Biochemist: The target is a NIPSNAP protein from Bacteroidota, possibly just one domain: MKNIKKGIIEIRTYHLKENSGKLFHKIINEKSIPMHKRWNICVLAYGNSITDQDSYFLVRHYQNIEEKKISQDSFYGSDEWKLGPRESIISFIENSIDIVIPFNKEIKTILINLNIK

The starting minibinder is: SRREAIKQFLVELIRSVGAGNEEIVRELRKAAKSGDPKDLYMVILQIIIEALQSRPRRREKISEEEQEYIKEIFEMESDELIELIAEALKKMAQ

Predicted starting complex, target first:
């Protein structure tokens, strides 16, 4: 986990309801991130945009596209998600956009540093 | 050419973000001059994230073509990317 050398990075971005960014971050940090850890999903970075607190990003690492599909189908299809944080999280999201980029060692380092902010 | 298409894509991203965030364009110029790959990748990633979050018409998907351009940008050797960024910034001045 800590020594990621290959794979892909998914960058998911959200536009949130006006003035909800702080509460959304609290929910992600307290409920979603711990669930990602329980499911052994590698989150490289997450947080509000520097220039817009109602914009948000979630950056995850996967071995490849197939693992991403299997992992997300399992995670978001789970009772833990559906009966837990799902409603509280999706209620704030007005839209989302996902991109996938190849893993790059320098990007990993940069993303970890952004998360510390 | 493919390189020209990627360059035009970068121009559009930088313009979109630069309209609302002049500091990030200044950071991009600084990173391009320094030649440090870590600085360059960091600023480019931030520009891409901000551009995607600020799309004026609510498109829920990035196109397959746009995703391929982003992939190619991050696969590029740092020297080539520095040149491409410099060309994009010059093209913006026109």
């Amino acid at each position: 986990m800590k020594n990621i050398k290959k794979g892909i990075i998914e960058i998911r971005t959200y536009h949130l309801k006006e003035n909800s960014g702080k509460l959304f971050h609290k929910i992600i940090n307290e409920k979603s991130i711990p669930m990602h850890k329980r499911w052994n999903i590698c989150v490289l970075a997450y947080g509000n945009s520097i220039t817009d607190q109602d914009s948000y990003f979630l950056v995850r690492h996967y071995q490849n596209i197939e693992e991403k599909k299997i992992s997300q189908d399992s995670f978001y299809g789970s009772d833990e998600w559906k009966l837990g944080p799902r409603e509280s999280i999706i209620s704030f999201i007005e839209n989302s956009i996902d991109i996938v980029i190849p893993f790059n060692k320098e990007i990993k380092t940069i993303l970890i540093n952004l998360n510390i902010k | 050419s493919r390189r020209e298409a990627i360059k035009q894509f970068l121009v559009e991203l930088i313009r979109s973000v630069g309209a609302g965030n002049e500091e990030i364009v200044r950071e991009l110029r600084k990173a391009a001059k320094s030649g440090d790959p870590k600085d360059l990748y960091m600023v480019i990633l931030q520009i891409i994230i901000e551009a995607l979050q600020s799309r004026p018409r609510r498109r829920e998907k990035i196109s397959e073509e746009e995703q391929e351009y982003i992939k190619e940008i991050f696969e590029m050797e740092s020297d080539e990317l520095i040149e491409l960024i410099a060309e994009a910034l010059k093209k913006m001045a026109q």

Structural biologist: All structures and outcomes here are computed predictions, likely but unverified by measurement.

Biochemist: What does K38T, in the binder's third helix, do?

Structural biologist: The predicted effect is neutral, so the start remains the parent, our running best. The start has no reliable docking position, and Thr38 only grazes the target's Thr109, Ile110 and Asn113.

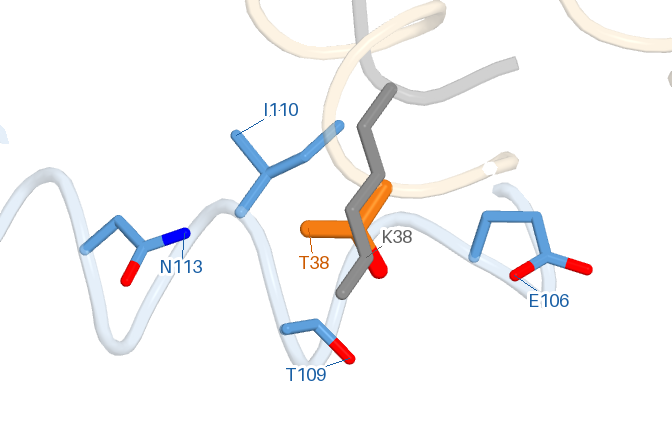
K38T near target Glu106, Thr109, Ile110 and Asn113, with the old side chain gray, the new orange and target residues blue. Here and below, any dashes link polar atoms that lie close in one sampled model; the text counts only contacts that most of the models share.

Biochemist: And K71M, in helix 4?

Structural biologist: This mutant is a far better predicted binder and becomes the parent. Where the lysine version had no dependable placement, Met71 rests against the target's Val100, Ile101 and Pro102. That greasy strand probably welcomes an uncharged, hydrophobic chain.

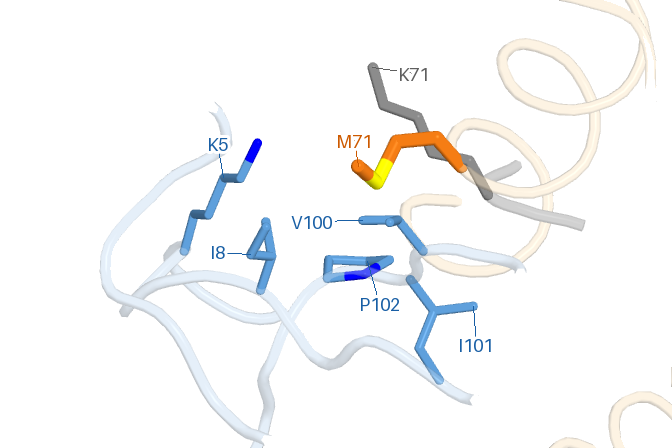
K71M beside target Val100, Ile101 and Pro102.

Biochemist: What about Q53M+M71I?

Structural biologist: It strongly outperforms the parent in silico, and both swaps carry forward. In helix 3, Gln53 only brushed target Thr13 and Ser55. Met53 nestles against those plus Ser49, Tyr56 and Phe57, and its backbone hydrogen-bonds to target His15. Ile71 keeps the target's Ile101 and Pro102 but leaves Val100.

The binder shifts, its Glu50 and Arg55 gaining hydrogen bonds to target Ser49 and Thr13, respectively. Methionine's flexible, nonpolar chain plausibly fits this sheet well, but neither swap can take sole credit.

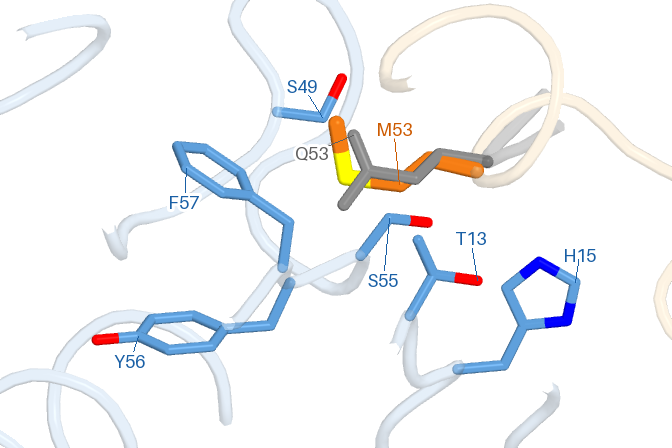
Q53M among target Thr13, His15, Ser49, Ser55, Tyr56 and Phe57, with the old binder overlaid on the new pose.

Biochemist: How does I49Y+I71L fare?

Structural biologist: The predicted effect is strongly negative. The binder's Ile49, in helix 3, sat against target Ile11 and Phe57, whereas Tyr49 merely skims Thr13 and Ser55. Leu71 trades target Pro102 for Val100, and the binder moves, losing Glu50's hydrogen bond. Tyrosine may be too bulky here, though either swap could be responsible.

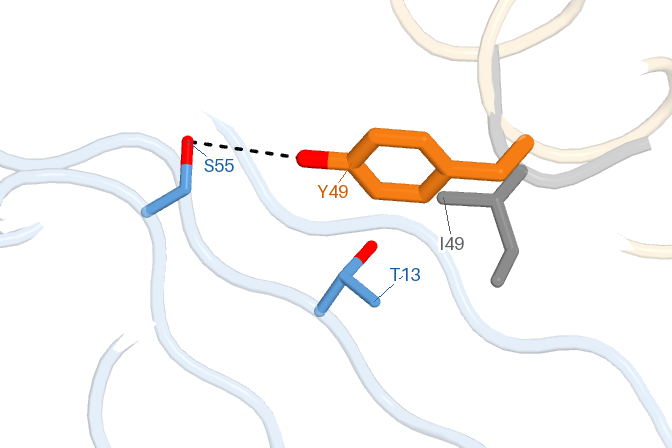
I49Y near target Thr13 and Ser55, with the old binder overlaid on the new pose.

Biochemist: What happens with F74R?

Structural biologist: It is a much poorer predicted binder. Phe74, in helix 4, leaned on target Ile101, and with arginine the binder has no reliable placement. A charge presumably cannot replace an aromatic ring against that hydrocarbon side chain.

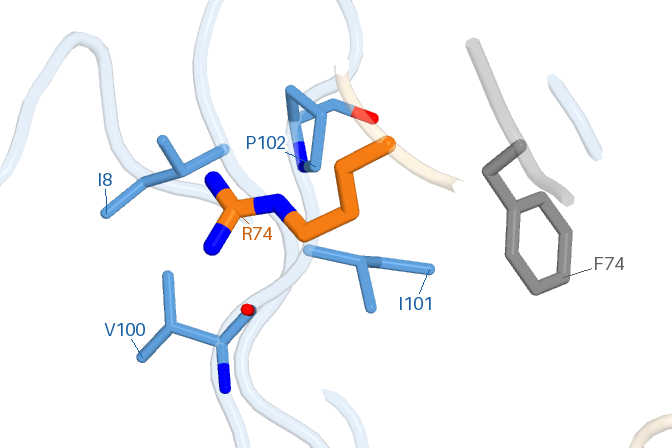
F74R near target Ile8, Val100, Ile101 and Pro102, with the mutant overlaid on the earlier pose.

Biochemist: And I48L+M76R?

Structural biologist: The pair underperforms badly in silico. In helix 3, Ile48 grazed target Ile11 and Ile99; Leu48 settles against Ile99, while the binder's Leu45 loses Ile11. Loop position 76 makes no lasting target contact with either side chain. The contacts don't explain so large a drop.

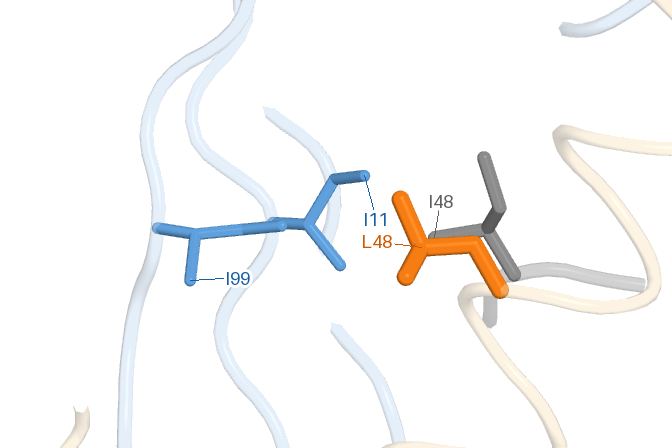
I48L beside target Ile11 and Ile99.

Biochemist: What does I49D do?

Structural biologist: Its predicted effect is strongly negative. Asp49 abandons the target's Ile11 and Phe57, hydrogen-bonding to Thr13 and touching Ile97 instead. The binder shifts, and its Leu52 loses target Thr13 and Ile99. A hydrophobic patch likely repels a carboxylate because burying it means stripping away water.

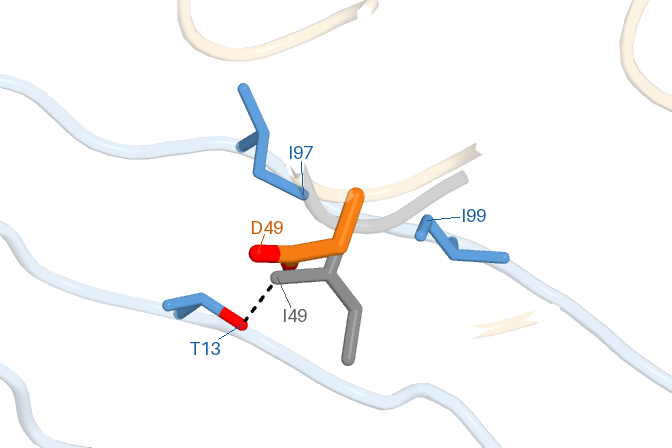
I49D near target Thr13, Ile97 and Ile99, with the old binder overlaid on the new pose.

Biochemist: How about L45F+R55A, both in helix 3?

Structural biologist: That gives a far poorer predicted binder. Phe45 extends leucine's contact with target Ile11 to Val59, Ile107 and Leu111. However, Arg55 hydrogen-bonded to target Thr13, Asn95 and, through its backbone, His15, while Ala55 just brushes Ile97. Losing that polar network may outweigh the added packing, but the swaps aren't separated here.

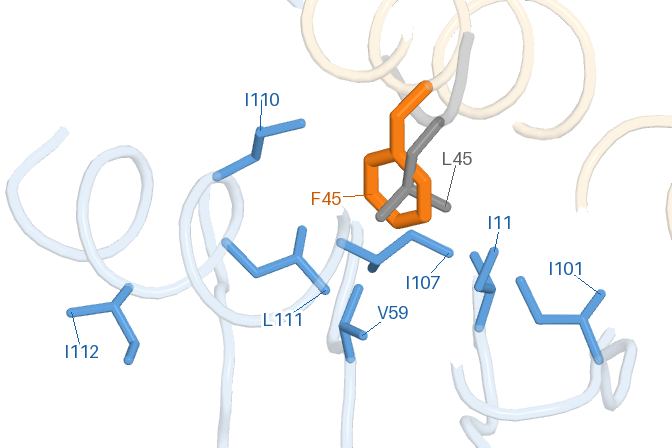
L45F near target Ile11, Val59, Ile107 and Leu111.

Biochemist: And G20Y, in helix 1?

Structural biologist: It performs like the parent in silico and isn't kept. Tyr20 lies against target Thr51, which glycine hardly reached. Contacts elsewhere come and go, including the loss of the binder's Leu45 on target Ile11, so gains and losses may cancel.

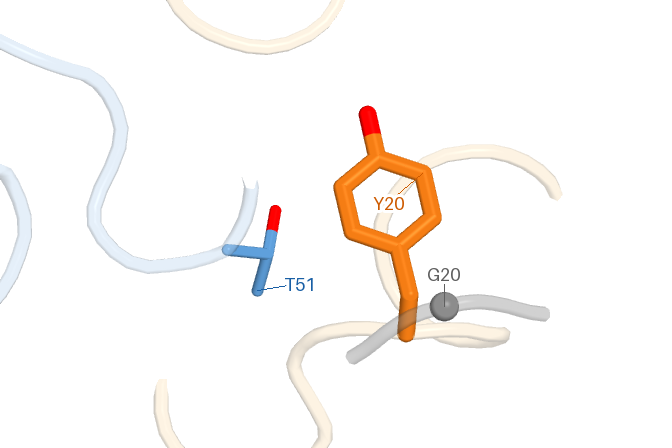
G20Y beside target Thr51.

Biochemist: What about P56A, in helix 3?

Structural biologist: The predicted effect is positive, making this the new parent. Pro56 only skimmed target His15. Ala56 meets target Ile97, and its backbone hydrogen-bonds to Asn95. Proline lacks an amide hydrogen and strains helices, so alanine may let this stretch settle. The gain comes despite losing the hydrogen bonds from binder Met53 to His15 and binder Arg55 to Thr13.

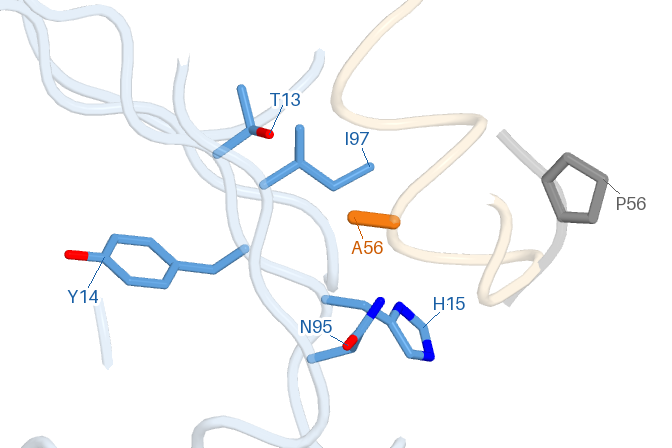
P56A near target His15, Asn95 and Ile97, with the old binder overlaid on the new pose.

Biochemist: What does R59G do, in the following loop?

Structural biologist: Predicted binding is essentially unchanged, and the parent stays. Arg59 hydrogen-bonded to the backbone of target Glu94 and lay against Asn95, which glycine scarcely reaches. Those loop contacts appear dispensable.

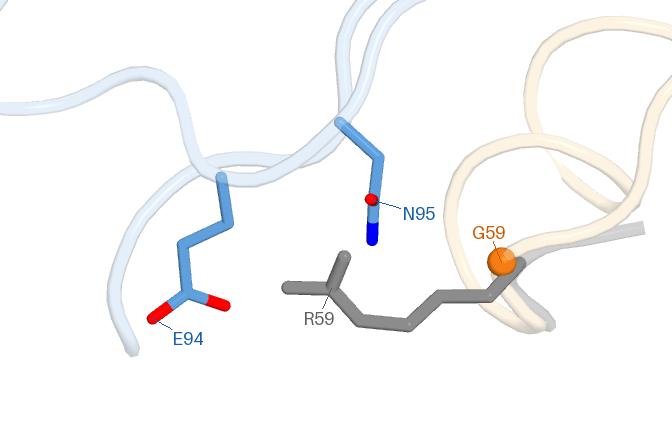
R59G beside target Glu94 and Asn95.

Biochemist: And L45F alone?

Structural biologist: Its predicted effect is neutral, so it isn't adopted. Leucine's contacts were faint in this parent. Phe45 presses against target Ile11, Val59, Ile107, Leu111 and Leu114, but the binder's Met42 loses Leu114. This points to R55A in the earlier drop, although the parent has since changed.

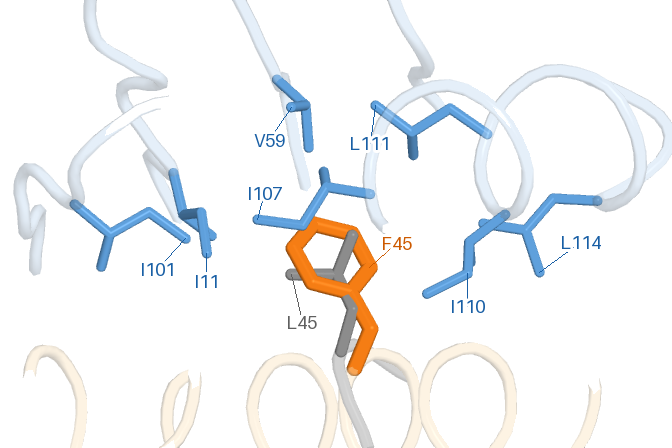
L45F among target Ile11, Val59, Ile107, Leu111 and Leu114.

Biochemist: How does L52P+F74L do?

Structural biologist: It underperforms the parent in silico. Pro52 retains leucine's contacts with target Thr13 and Ile99 and adds Ile97, but may distort helix 3. Leu74 keeps target Ile107 while giving up phenylalanine's contact with Ile101 and backbone hydrogen bond to Asn104. Either swap could account for the decline.

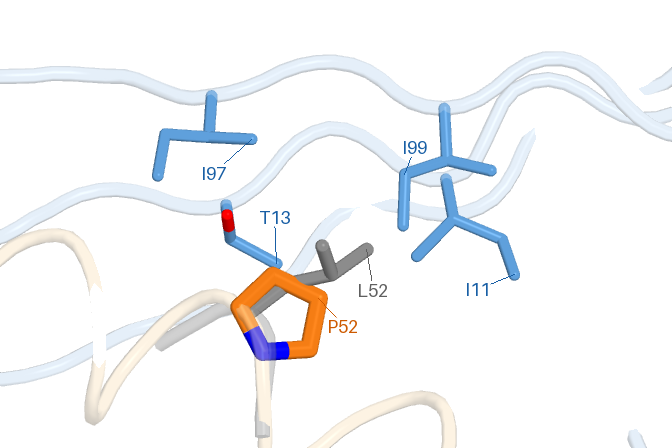
L52P near target Ile11, Thr13, Ile97 and Ile99.

Biochemist: What about Q46V, in helix 3?

Structural biologist: The mutant is neither a better nor a poorer predicted binder, and the parent stands. Gln46 touched target Leu114, while the shorter valine makes no persistent contact, suggesting that this one matters little.

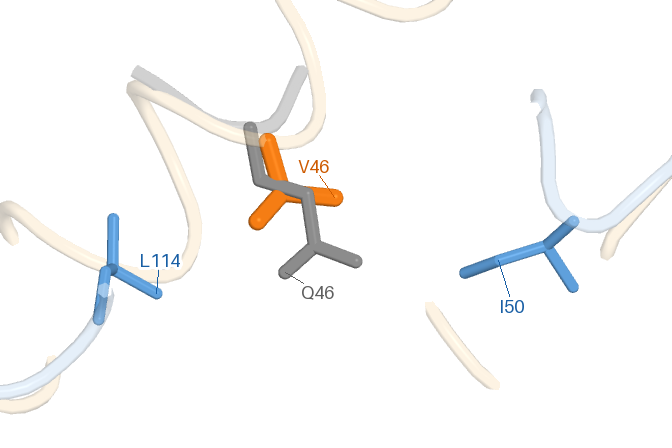
Q46V near target Ile50 and Leu114.

Biochemist: And Y41W, in the same helix?

Structural biologist: It roughly ties in silico, so tyrosine stays. Tyr41 rested against target Asn104 and Glu106; Trp41 keeps Glu106 and exchanges Asn104 for Ile110. Either ring seems acceptable.

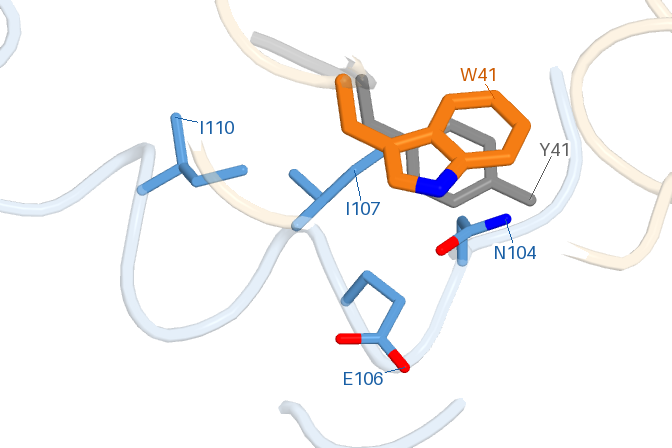
Y41W near target Asn104, Glu106, Ile107 and Ile110.

Biochemist: What happens with L52E+R57H, also in helix 3?

Structural biologist: The predicted effect is sharply negative. Glu52 gains a backbone hydrogen bond to target Thr13 but puts a charge where leucine met Ile99. His57 hydrogen-bonds to target His15, yet lacks arginine's salt bridge to target Asp52. Both changes are plausibly costly, and their shares are unresolved.

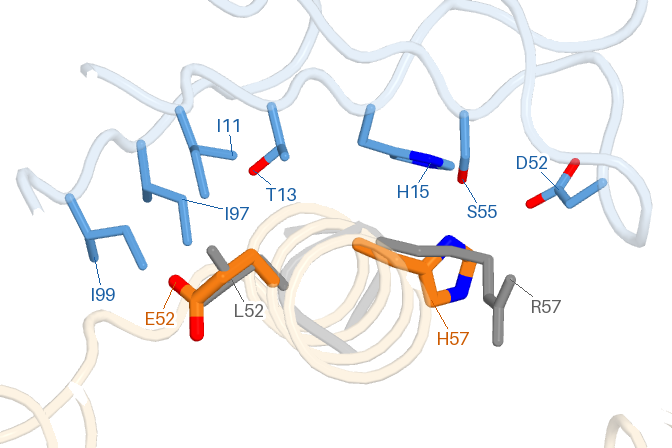
L52E+R57H near target Thr13, His15, Asp52 and Ile99.

Biochemist: Which design comes out best overall?

Structural biologist: The one carrying Q53M+P56A+K71I, a far better predicted binder than the start, with a confidently modelled interface: SRREAIKQFLVELIRSVGAGNEEIVRELRKAAKSGDPKDLYMVILQIIIEALMSRARRREKISEEEQEYIIEIFEMESDELIELIAEALKKMAQ

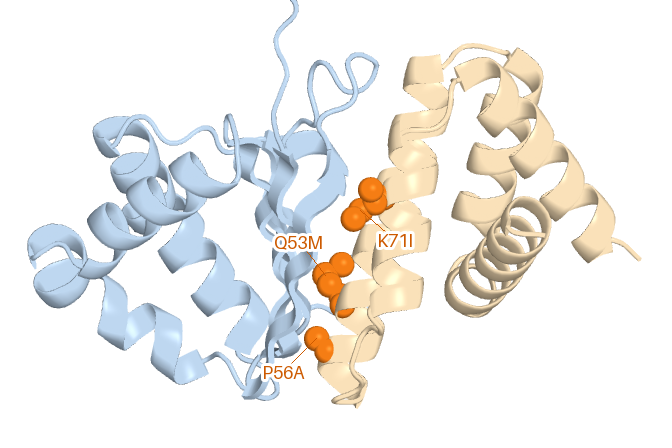
The final complex, with the target pale blue, the binder pale orange and side chains differing from the start as orange spheres.

Biochemist: So what does this target want from a binder?

Structural biologist: The predictions favor hydrophobic side chains from helices 3 and 4 against the target's strands. Helix 3 offers Ile49 to target Ile11 and Phe57, Leu52 to Thr13 and Ile99, and Met53 to the surface around Ser55. Helix 4 offers Ile71 to target Pro102, and aromatic Phe74 to Ile101 and Ile107.

They also favor alanine over proline at binder position 56, and probably keeping Arg55 and Arg57, the latter paired with target Asp52. Avoid charge at binder positions 49, 71 and 74, and be wary of tyrosine at 49 and proline or glutamate at 52, which appear only in paired swaps. Larger side chains at 20, 41 and 45 bring no predicted gain.